Side-chain swaps in a nanobody directed at a bacterial UPF0102 protein

A tryptophan, set on a strand rich in arginines, marked the site studied on the bacterial UPF0102 protein H6739_17120. Nearby lay the end of a helix and a loop bearing an aspartate. Every structure and binding outcome described here was computed, not measured.

The target sequence was: MPSARRRAAYRAGLDAEERVAEHLEAAGWRIIARRWRGGRGELDLIARDGSRLRFVEVKLRQPGDPVGLECVSGHKLRRLRSAAEAFLMGYDGPLREACLMVALVEPGPDGVAIHLLDDPD

The starting nanobody, numbered sequentially like the target, was: QVQLQESGGGLVQAGGSLRLSCAASGSIVSIATITWYRQAPGKQREWVATMLTNGNTSYASSVEGRFTLSRDNAKNTVYLQMNSLKPEDTAVYYCNLLRRSDEYWGQGTQVTVSS

A model of the two together, with the target as the first chain:
């Protein structure tokens, strides 16, 4: 059986993803998929705003973690890009722009703070 | 203009099954991204499942293993098979088809799961 600490970490990750989904929807994005598996990776959320897509990795910030895009390893980024490419192969909706996004979740006294970081190409 | 007609909702006891249908008036189901959403009273609309044109399908964690999204291209109809229903699944369910810049919505079908 997983330890109580492992179970708490798993639930914290699930809560973080839901909070990011709510945050994106409040900002005008529509969630069109979650936990989408393809290529050699998995995307936590996929969001659409008109002809724009975001492939979202939710990252729970821990002490000492980087605050920029370097918080996601190059290996992880390659897996995320592979999954995004696989999604796009089957997507026939409007598309003018698509990029990866890291949603950095920081727990705080009044809930969580969410920082959205687009991959700059 | 393509029109969507949802059907198959209703009242069912917990543990039961329903199959929702979304019939399109034109030949679009095989070439569109298919998404189901649901909305319970007082809550935001929630993503349920998506099928891409190549058949790749994903589900919300709350329904994975219980719901199955499928399509019948000859009948131009999308299905959402819902098994092991829970009271938390009570909502109006909406079918969405997206083809290029064209987006189509059904008017919704009510699903009510009693305990």
């Amino acid at each position: 059986m997983p330890s109580a600490r492992r179970r708490a970490a798993y639930r914290a990750g699930l809560d973080a993803e839901e909070r990011v989904a709510e945050h994106l929807e409040a900002a005008g994005w529509r969630i069109i998929a979650r936990r989408w598996r393809g290529g050699r990776g998995e995307l936590d959320l996929i969001a659409r705003d008109g002809s724009r897509l975001r492939f979202v990795e939710v990252k729970l910030r821990q002490p000492g973690d980087p605050v920029g895009l370097e918080c996601v390893s190059g290996h992880k980024l390659r897996r995320l890009r592979s999954a995004a490419e696989a999604f796009l192969m089957g997507y026939d909706g409007p598309l003018r722009e698509a990029c990866l996004m890291v949603a950095l979740v920081e727990p705080g006294p009044d809930g969580v703070a969410i920082h959205l970081l687009d991959d700059p190409d | 203009q393509v029109q969507l007609q949802e059907s198959g909702g209703g009242l069912v006891q917990a543990g039961g099954s329903l199959r929702l249908s979304c019939a399109a008036s034109g030949s679009i189901v095989s070439i569109a991204t298919i998404t189901w959403y649901r909305q319970a009273p007082g809550k935001q609309r929630e993503w349920v499942a998506t099928m891409l044109t190549n058949g790749n399908t994903s589900y919300a964690s709350s329904v994975e293993g219980r719901f199955t999204l499928s399509r019948d291209n000859a009948k131009n109809t999308v299905y959402l098979q819902m098994n092991s229903l829970k009271p938390e699944d009570t909502a109006v369910y909406y079918c969405n088809l997206l083809r290029r810049s064209d987006e189509y919505w059904g008017q919704g079908t009510q699903v009510t799961v009693s305990s």

In the starting model, the binder's framework residues Y37, W47 and W105 lay along the target strand from R30 to R34. CDR2 covered target W36, F87 and G90, while CDR3 met the target loop around D92 and the arginines R30 and R48. Each step applied swaps to the incumbent, the best binder so far.

The first step was T33D+L52I+R100L. Binder T33 had grazed target G90, Y91 and D92, L52 had rested against W36, F87 and G90, and R100 had made a backbone-to-backbone hydrogen bond with D92. Predicted affinity fell sharply, and no reliable pose emerged. A new carboxylate beside target D92 may have been repelled, although the swaps could not be judged separately.

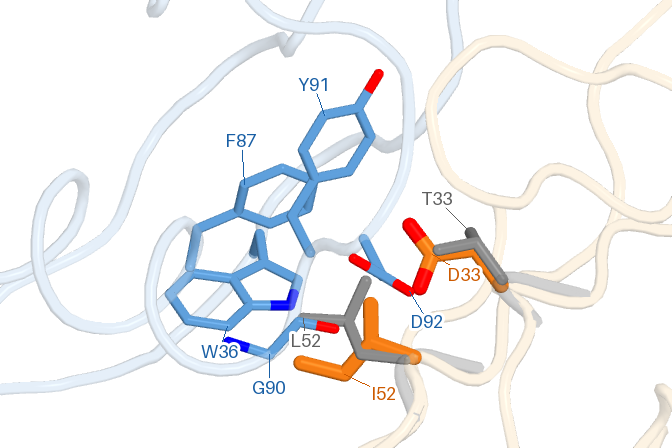
L52I and T33D overlaid on the earlier pose near target W36, F87 and D92, with old side chains gray, new ones orange and target residues blue. Only one of the repeated predictions is pictured each time, with dashes for its possible hydrogen bonds; the text counts only contacts that most of the models share.

Next came S58P+R99H+R100L. Binder S58 had touched target W36, while R99 had formed a salt bridge with D92, next to the backbone bond of R100. The model estimated that binding was greatly diminished and could not settle on a pose. Histidine, short and mostly neutral, would replace the salt bridge poorly, and proline might have distorted CDR2.

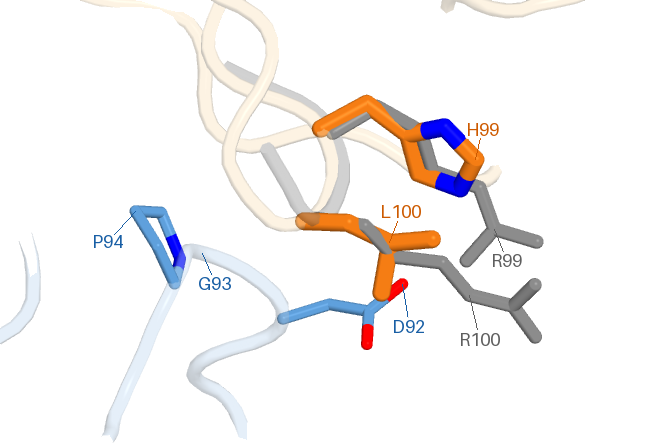
R100L and R99H overlaid on the earlier pose beside target D92, G93 and P94.

N96I+L98V altered CDR3, where N96 had brushed target R30 and L98 had nestled among R48, Y91, G93 and P94. Versus the incumbent, this variant was probably much the weaker binder. Its placement was uncertain, but valine may have been too short to fill the space that leucine occupied.

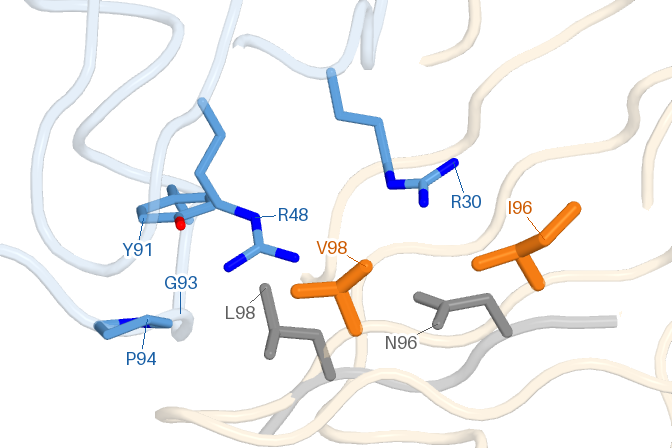
L98V and N96I with target R30, R48, Y91, G93 and P94.

I31F+L98F put aromatic rings in place of the same leucine and of binder I31, which had only skimmed target D92. Computed affinity declined steeply, with no dependable pose. A rigid ring at position 98 might have fitted poorly between target R48 and Y91, though I31F could also have contributed.

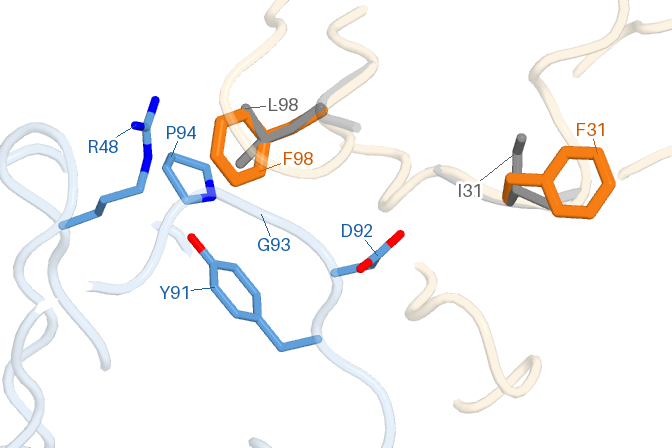
L98F and I31F overlaid on the earlier pose near target R48, Y91 and D92.

The fifth step was N56F+R100I+E103A. Binder N56 had lightly touched target W36, R100 had bonded to the D92 backbone, and E103 had formed salt bridges with R30 and R48. Against the incumbent, the prediction was far weaker, and the complex was unresolved. Removing the carboxylate that balanced those target arginines was one plausible cause.

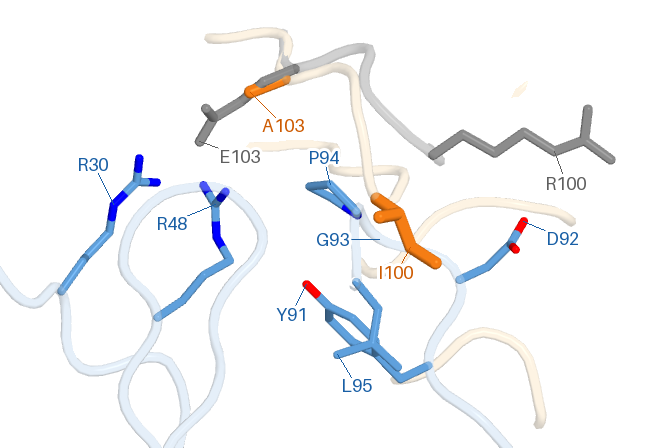
R100I and E103A overlaid on the earlier pose near target R30, R48 and D92.

L52I+Y59L changed the CDR2 leucine lying against target W36, F87 and G90, and a tyrosine in marginal contact with target R34. Predicted affinity rose greatly, and this variant became the incumbent. Binder I52 kept the same partners, while L59 had no persistent contact. Binder T53 now packed against target G90, and S58 gained a hydrogen bond to the R34 backbone. CDR2 seemingly seated itself more closely, though neither swap could be credited alone. L52I had also appeared in the first step, which now pointed to its companions there as the likelier problem.

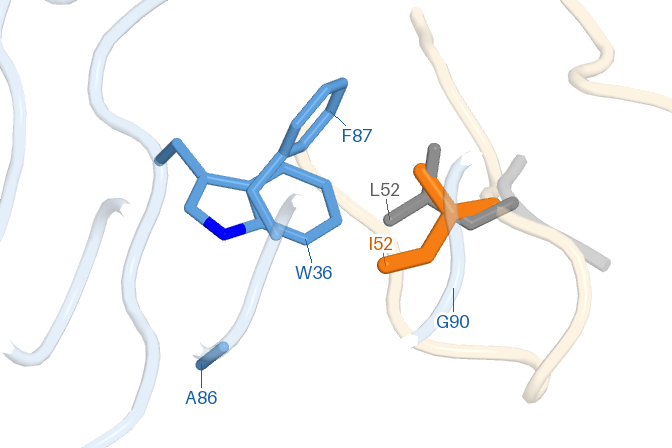
L52I beside target W36, A86, F87 and G90.

R99G+R100I replaced both CDR3 arginines, which had held target D92 through a salt bridge and a backbone bond, respectively. The model estimated a large loss of binding and found no convincing pose. Glycine offered the aspartate no countercharge and may also have loosened the loop.

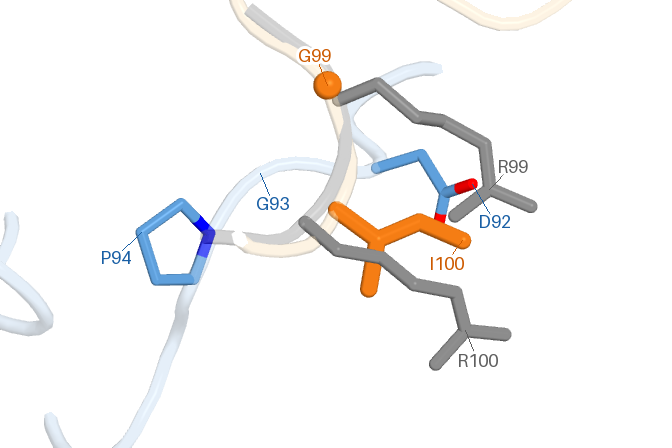
R100I and R99G overlaid on the earlier pose beside target D92, G93 and P94.

I31L+R100K+S101N combined modest changes at binder I31 and R100, both touching target D92, and at S101, which had grazed P94. This variant was probably a far weaker binder than the incumbent, and it could not be placed reliably. The contacts did not explain this, since lysine kept both the charge and the bonding backbone atoms.

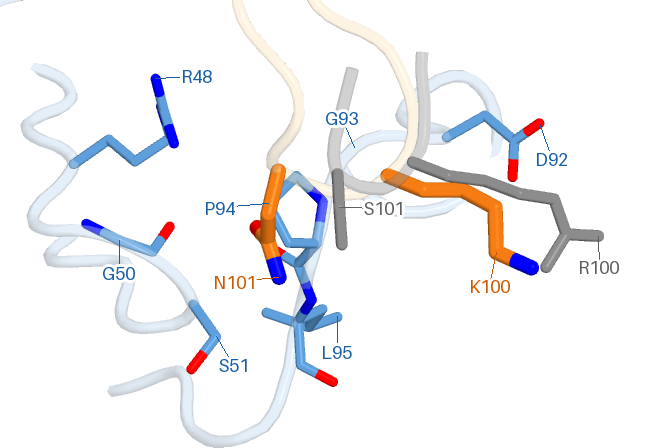
R100K and S101N overlaid on the earlier pose near target R48, D92 and P94.

I52L+R99Y+S101I restored leucine against target W36, F87 and G90, and replaced the binder residues that had paired with D92 and grazed P94. Modelled affinity dropped steeply, leaving no trustworthy pose. Leucine had been accommodated in the starting design, so suspicion fell more on the lost salt bridge or the enlarged residue 101.

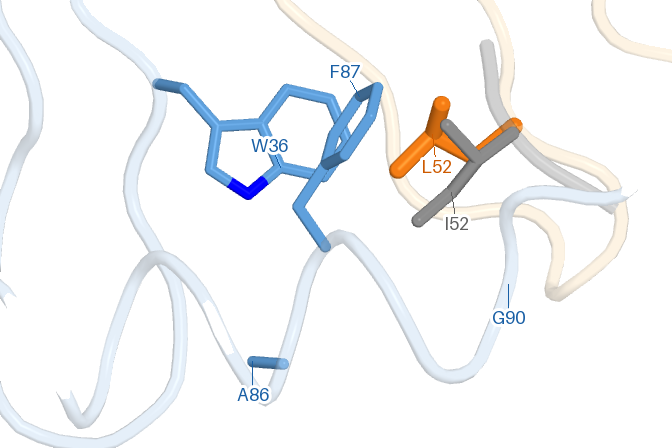
I52L overlaid on the earlier pose beside target W36, A86, F87 and G90.

The tenth step was T53V+N56A+R99W. Binder T53 had hydrogen-bonded to the target G90 backbone through both its own backbone and its hydroxyl, N56 had come to rest on W36, and R99 had paired with D92. The prediction was much weaker than for the incumbent. The nanobody shifted, with V53 meeting target A12, A56 meeting P107 and W99 meeting D15. Losing the hydroxyl and the charge together may have released it from the original site.

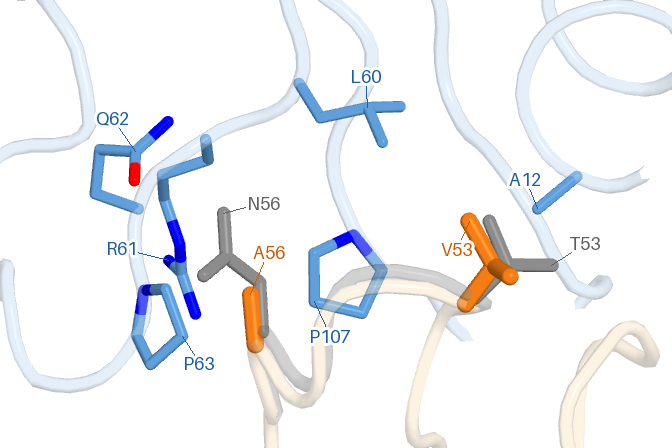
T53V and N56A with the old binder laid onto the new pose, near target A12 and P107.

T50I+I52Y+S101D altered binder T50, which had hydrogen-bonded to the target I32 backbone, along with I52 against W36, F87 and G90, and S101 near P94. Predicted affinity went down markedly, and no firm pose was obtained. Isoleucine could not supply the hydroxyl bond, tyrosine may have crowded the aromatic patch, and aspartate added negative charge near target D92.

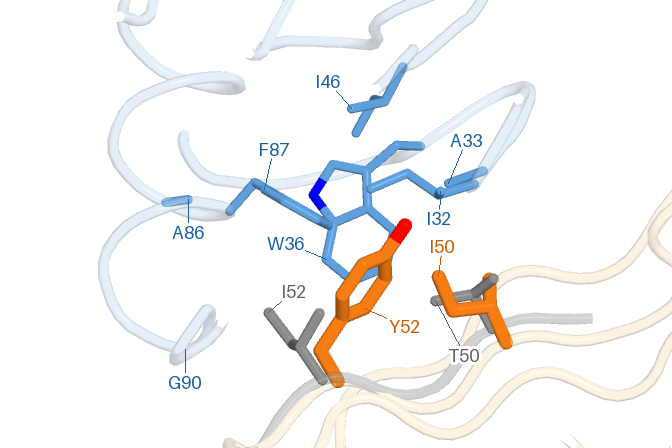
I52Y and T50I overlaid on the earlier pose near target I32, W36 and F87.

T53A+N56P+R99F changed the binder residues facing target G90, W36 and D92, respectively. By the model's estimate, binding weakened severely, without a credible pose. The hydroxyl and the charge were again removed together, and proline may additionally have strained the CDR2 turn.

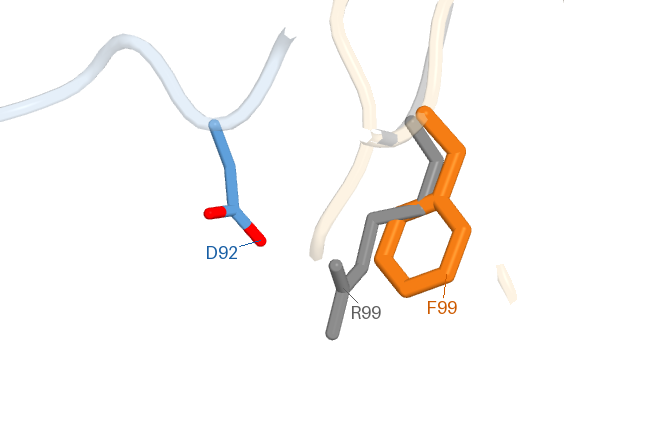
R99F overlaid on the earlier pose beside target D92.

T53I+R99K replaced the threonine bonded to target G90 and the arginine paired with D92. Versus the incumbent, it was probably much the weaker binder, and its pose remained undetermined. Keeping a positive charge was thus insufficient in this combination. Either the hydroxyl at position 53 or arginine's broad, planar head group may have been needed.

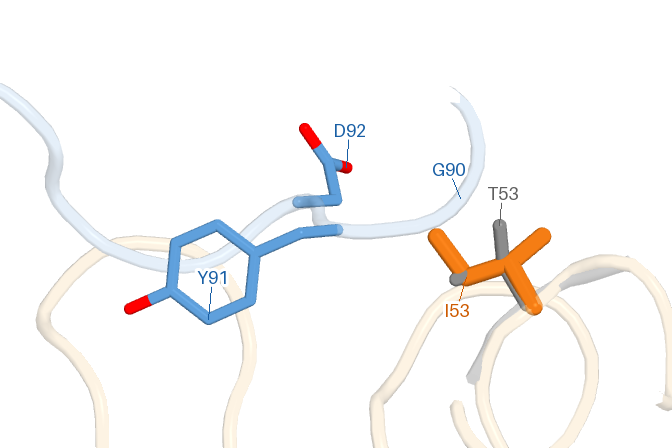
T53I overlaid on the earlier pose beside target G90, Y91 and D92.

In N54T+S58T+E103W, binder N54 had lacked a lasting contact, S58 had bonded to the backbone of target R34 and R35 while touching W36, and E103 had bridged R30 and R48. Computed affinity declined greatly, with no secure pose. As with E103A, the target arginines lost their countercharge, although the extra methyl at position 58 might also have interfered.

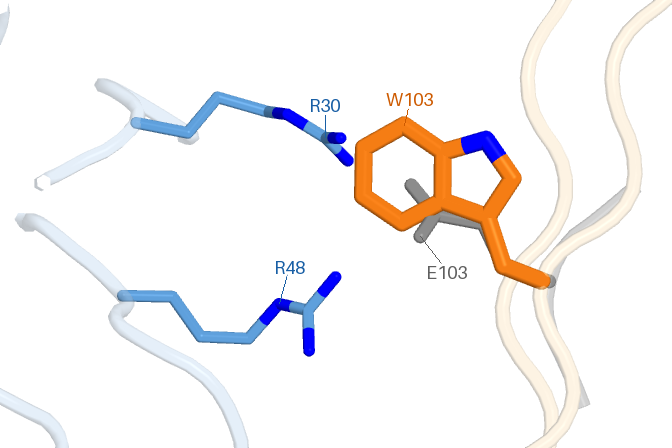
E103W overlaid on the earlier pose beside target R30 and R48.

T35I+T53S+L98M involved binder T35, which had just reached target I32, T53 at G90, and L98 among R48, Y91, G93 and P94. The prediction was stronger than for the incumbent, which this variant replaced. Binder I35 now packed against target I32. S53 kept the bonds to G90 and added one to D92, while M98 retained R48, Y91 and G93 but not P94. Binder T33 gained a bond to the D92 backbone, and R99 kept its salt bridge despite losing its packing there. Added hydrophobic contact and a fuller hydrogen-bond network plausibly explained the gain, which belonged to the swaps jointly.

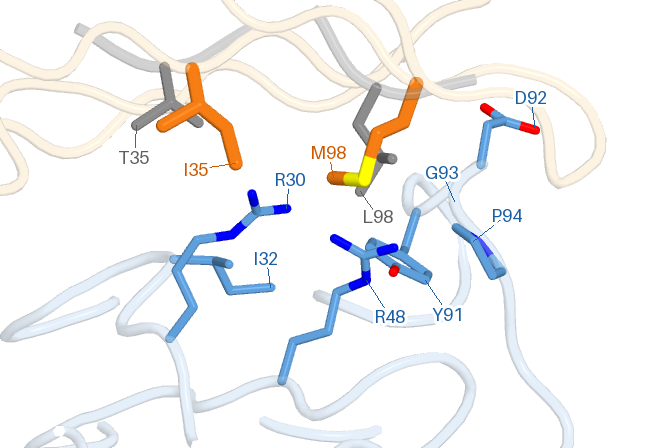
L98M and T35I with target I32, R48, Y91 and G93.

I52M+N56L changed the two CDR2 residues flanking target W36, of which I52 had also touched F87 and G90. Predicted affinity went down. Binder M52 kept those partners and reached target Y91, and L56 stayed on W36. However, binder S53 lost its bonds to G90 while gaining one from its backbone to D92, and M98 lost G93. The longer methionine may have nudged CDR2 away from the helix end, though N56L could have shared responsibility.

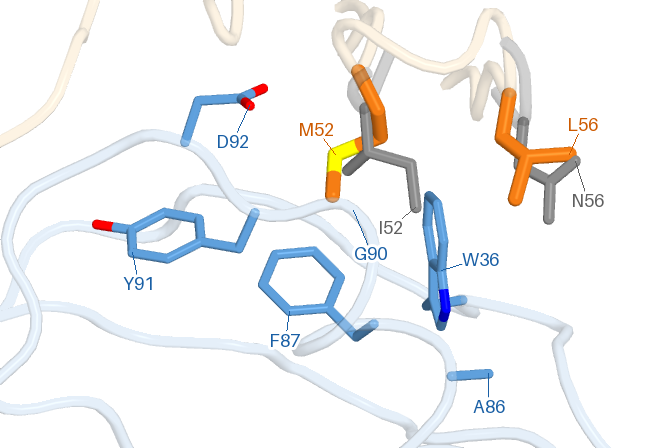
I52M and N56L beside target W36, F87, G90 and Y91.

I52Y+N56F+S101R placed aromatic rings at the same two positions around target W36 and replaced binder S101, which had skimmed D92, G93 and P94. The model estimated far poorer binding and gave no reliable pose. The rings may have been too bulky for this patch, consistent with the earlier variants containing either one.

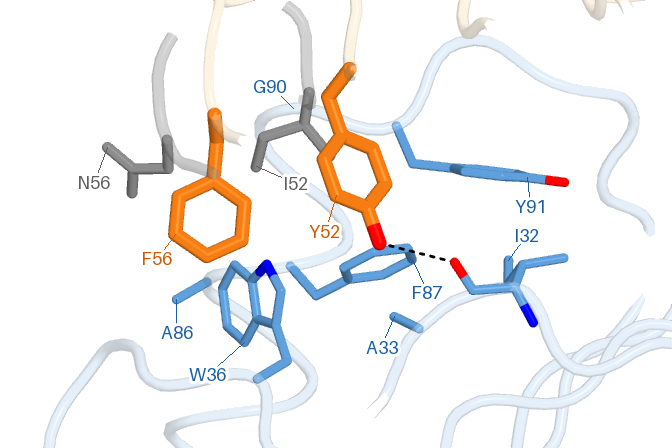
I52Y and N56F near target W36, F87 and G90.

The best design overall came from the fifteenth step and carried T35I+L52I+T53S+Y59L+L98M. Its interface was modelled with confidence, and it was predicted to bind far better than the starting nanobody.

Its sequence was: QVQLQESGGGLVQAGGSLRLSCAASGSIVSIATIIWYRQAPGKQREWVATMISNGNTSLASSVEGRFTLSRDNAKNTVYLQMNSLKPEDTAVYYCNLMRRSDEYWGQGTQVTVSS

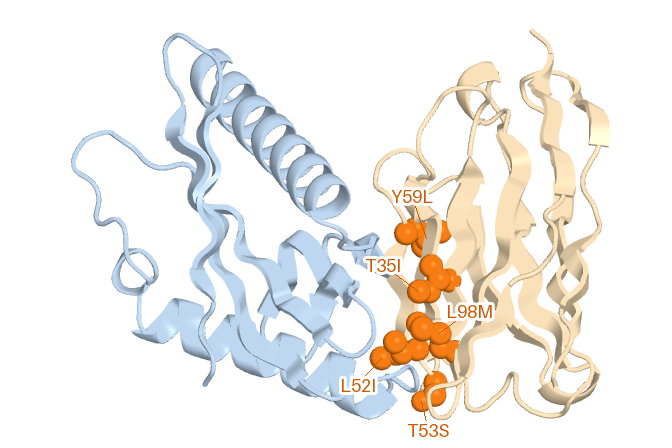
The final complex, with the target pale blue, the binder pale orange and side chains differing from the start as orange spheres.

The predictions favored a binder that answered this target's charges, with R99 facing target D92 and E103 facing R30 and R48. They also favored keeping binder R100, although only its backbone bonded to the target. Small hydroxyl side chains at binder positions 33, 50, 53 and 58 suited the exposed target backbone at I32, R34, G90 and D92. Moderately sized hydrophobic residues supplied the packing: isoleucine at 35 against target I32, isoleucine at 52 against W36 and F87, and methionine or leucine at 98 against R48 and Y91. Binder N56 bordered target W36, and the framework's Y37, W47 and W105, never varied, covered the strand.

The predictions disfavored aromatic rings at binder positions 52, 56 and 98, valine at 98, an acid at 33, loss of the hydroxyl at 50 or 53, and any tested replacement of R99, R100 or E103. Because swaps were always made in groups, these preferences remained inferences from combinations.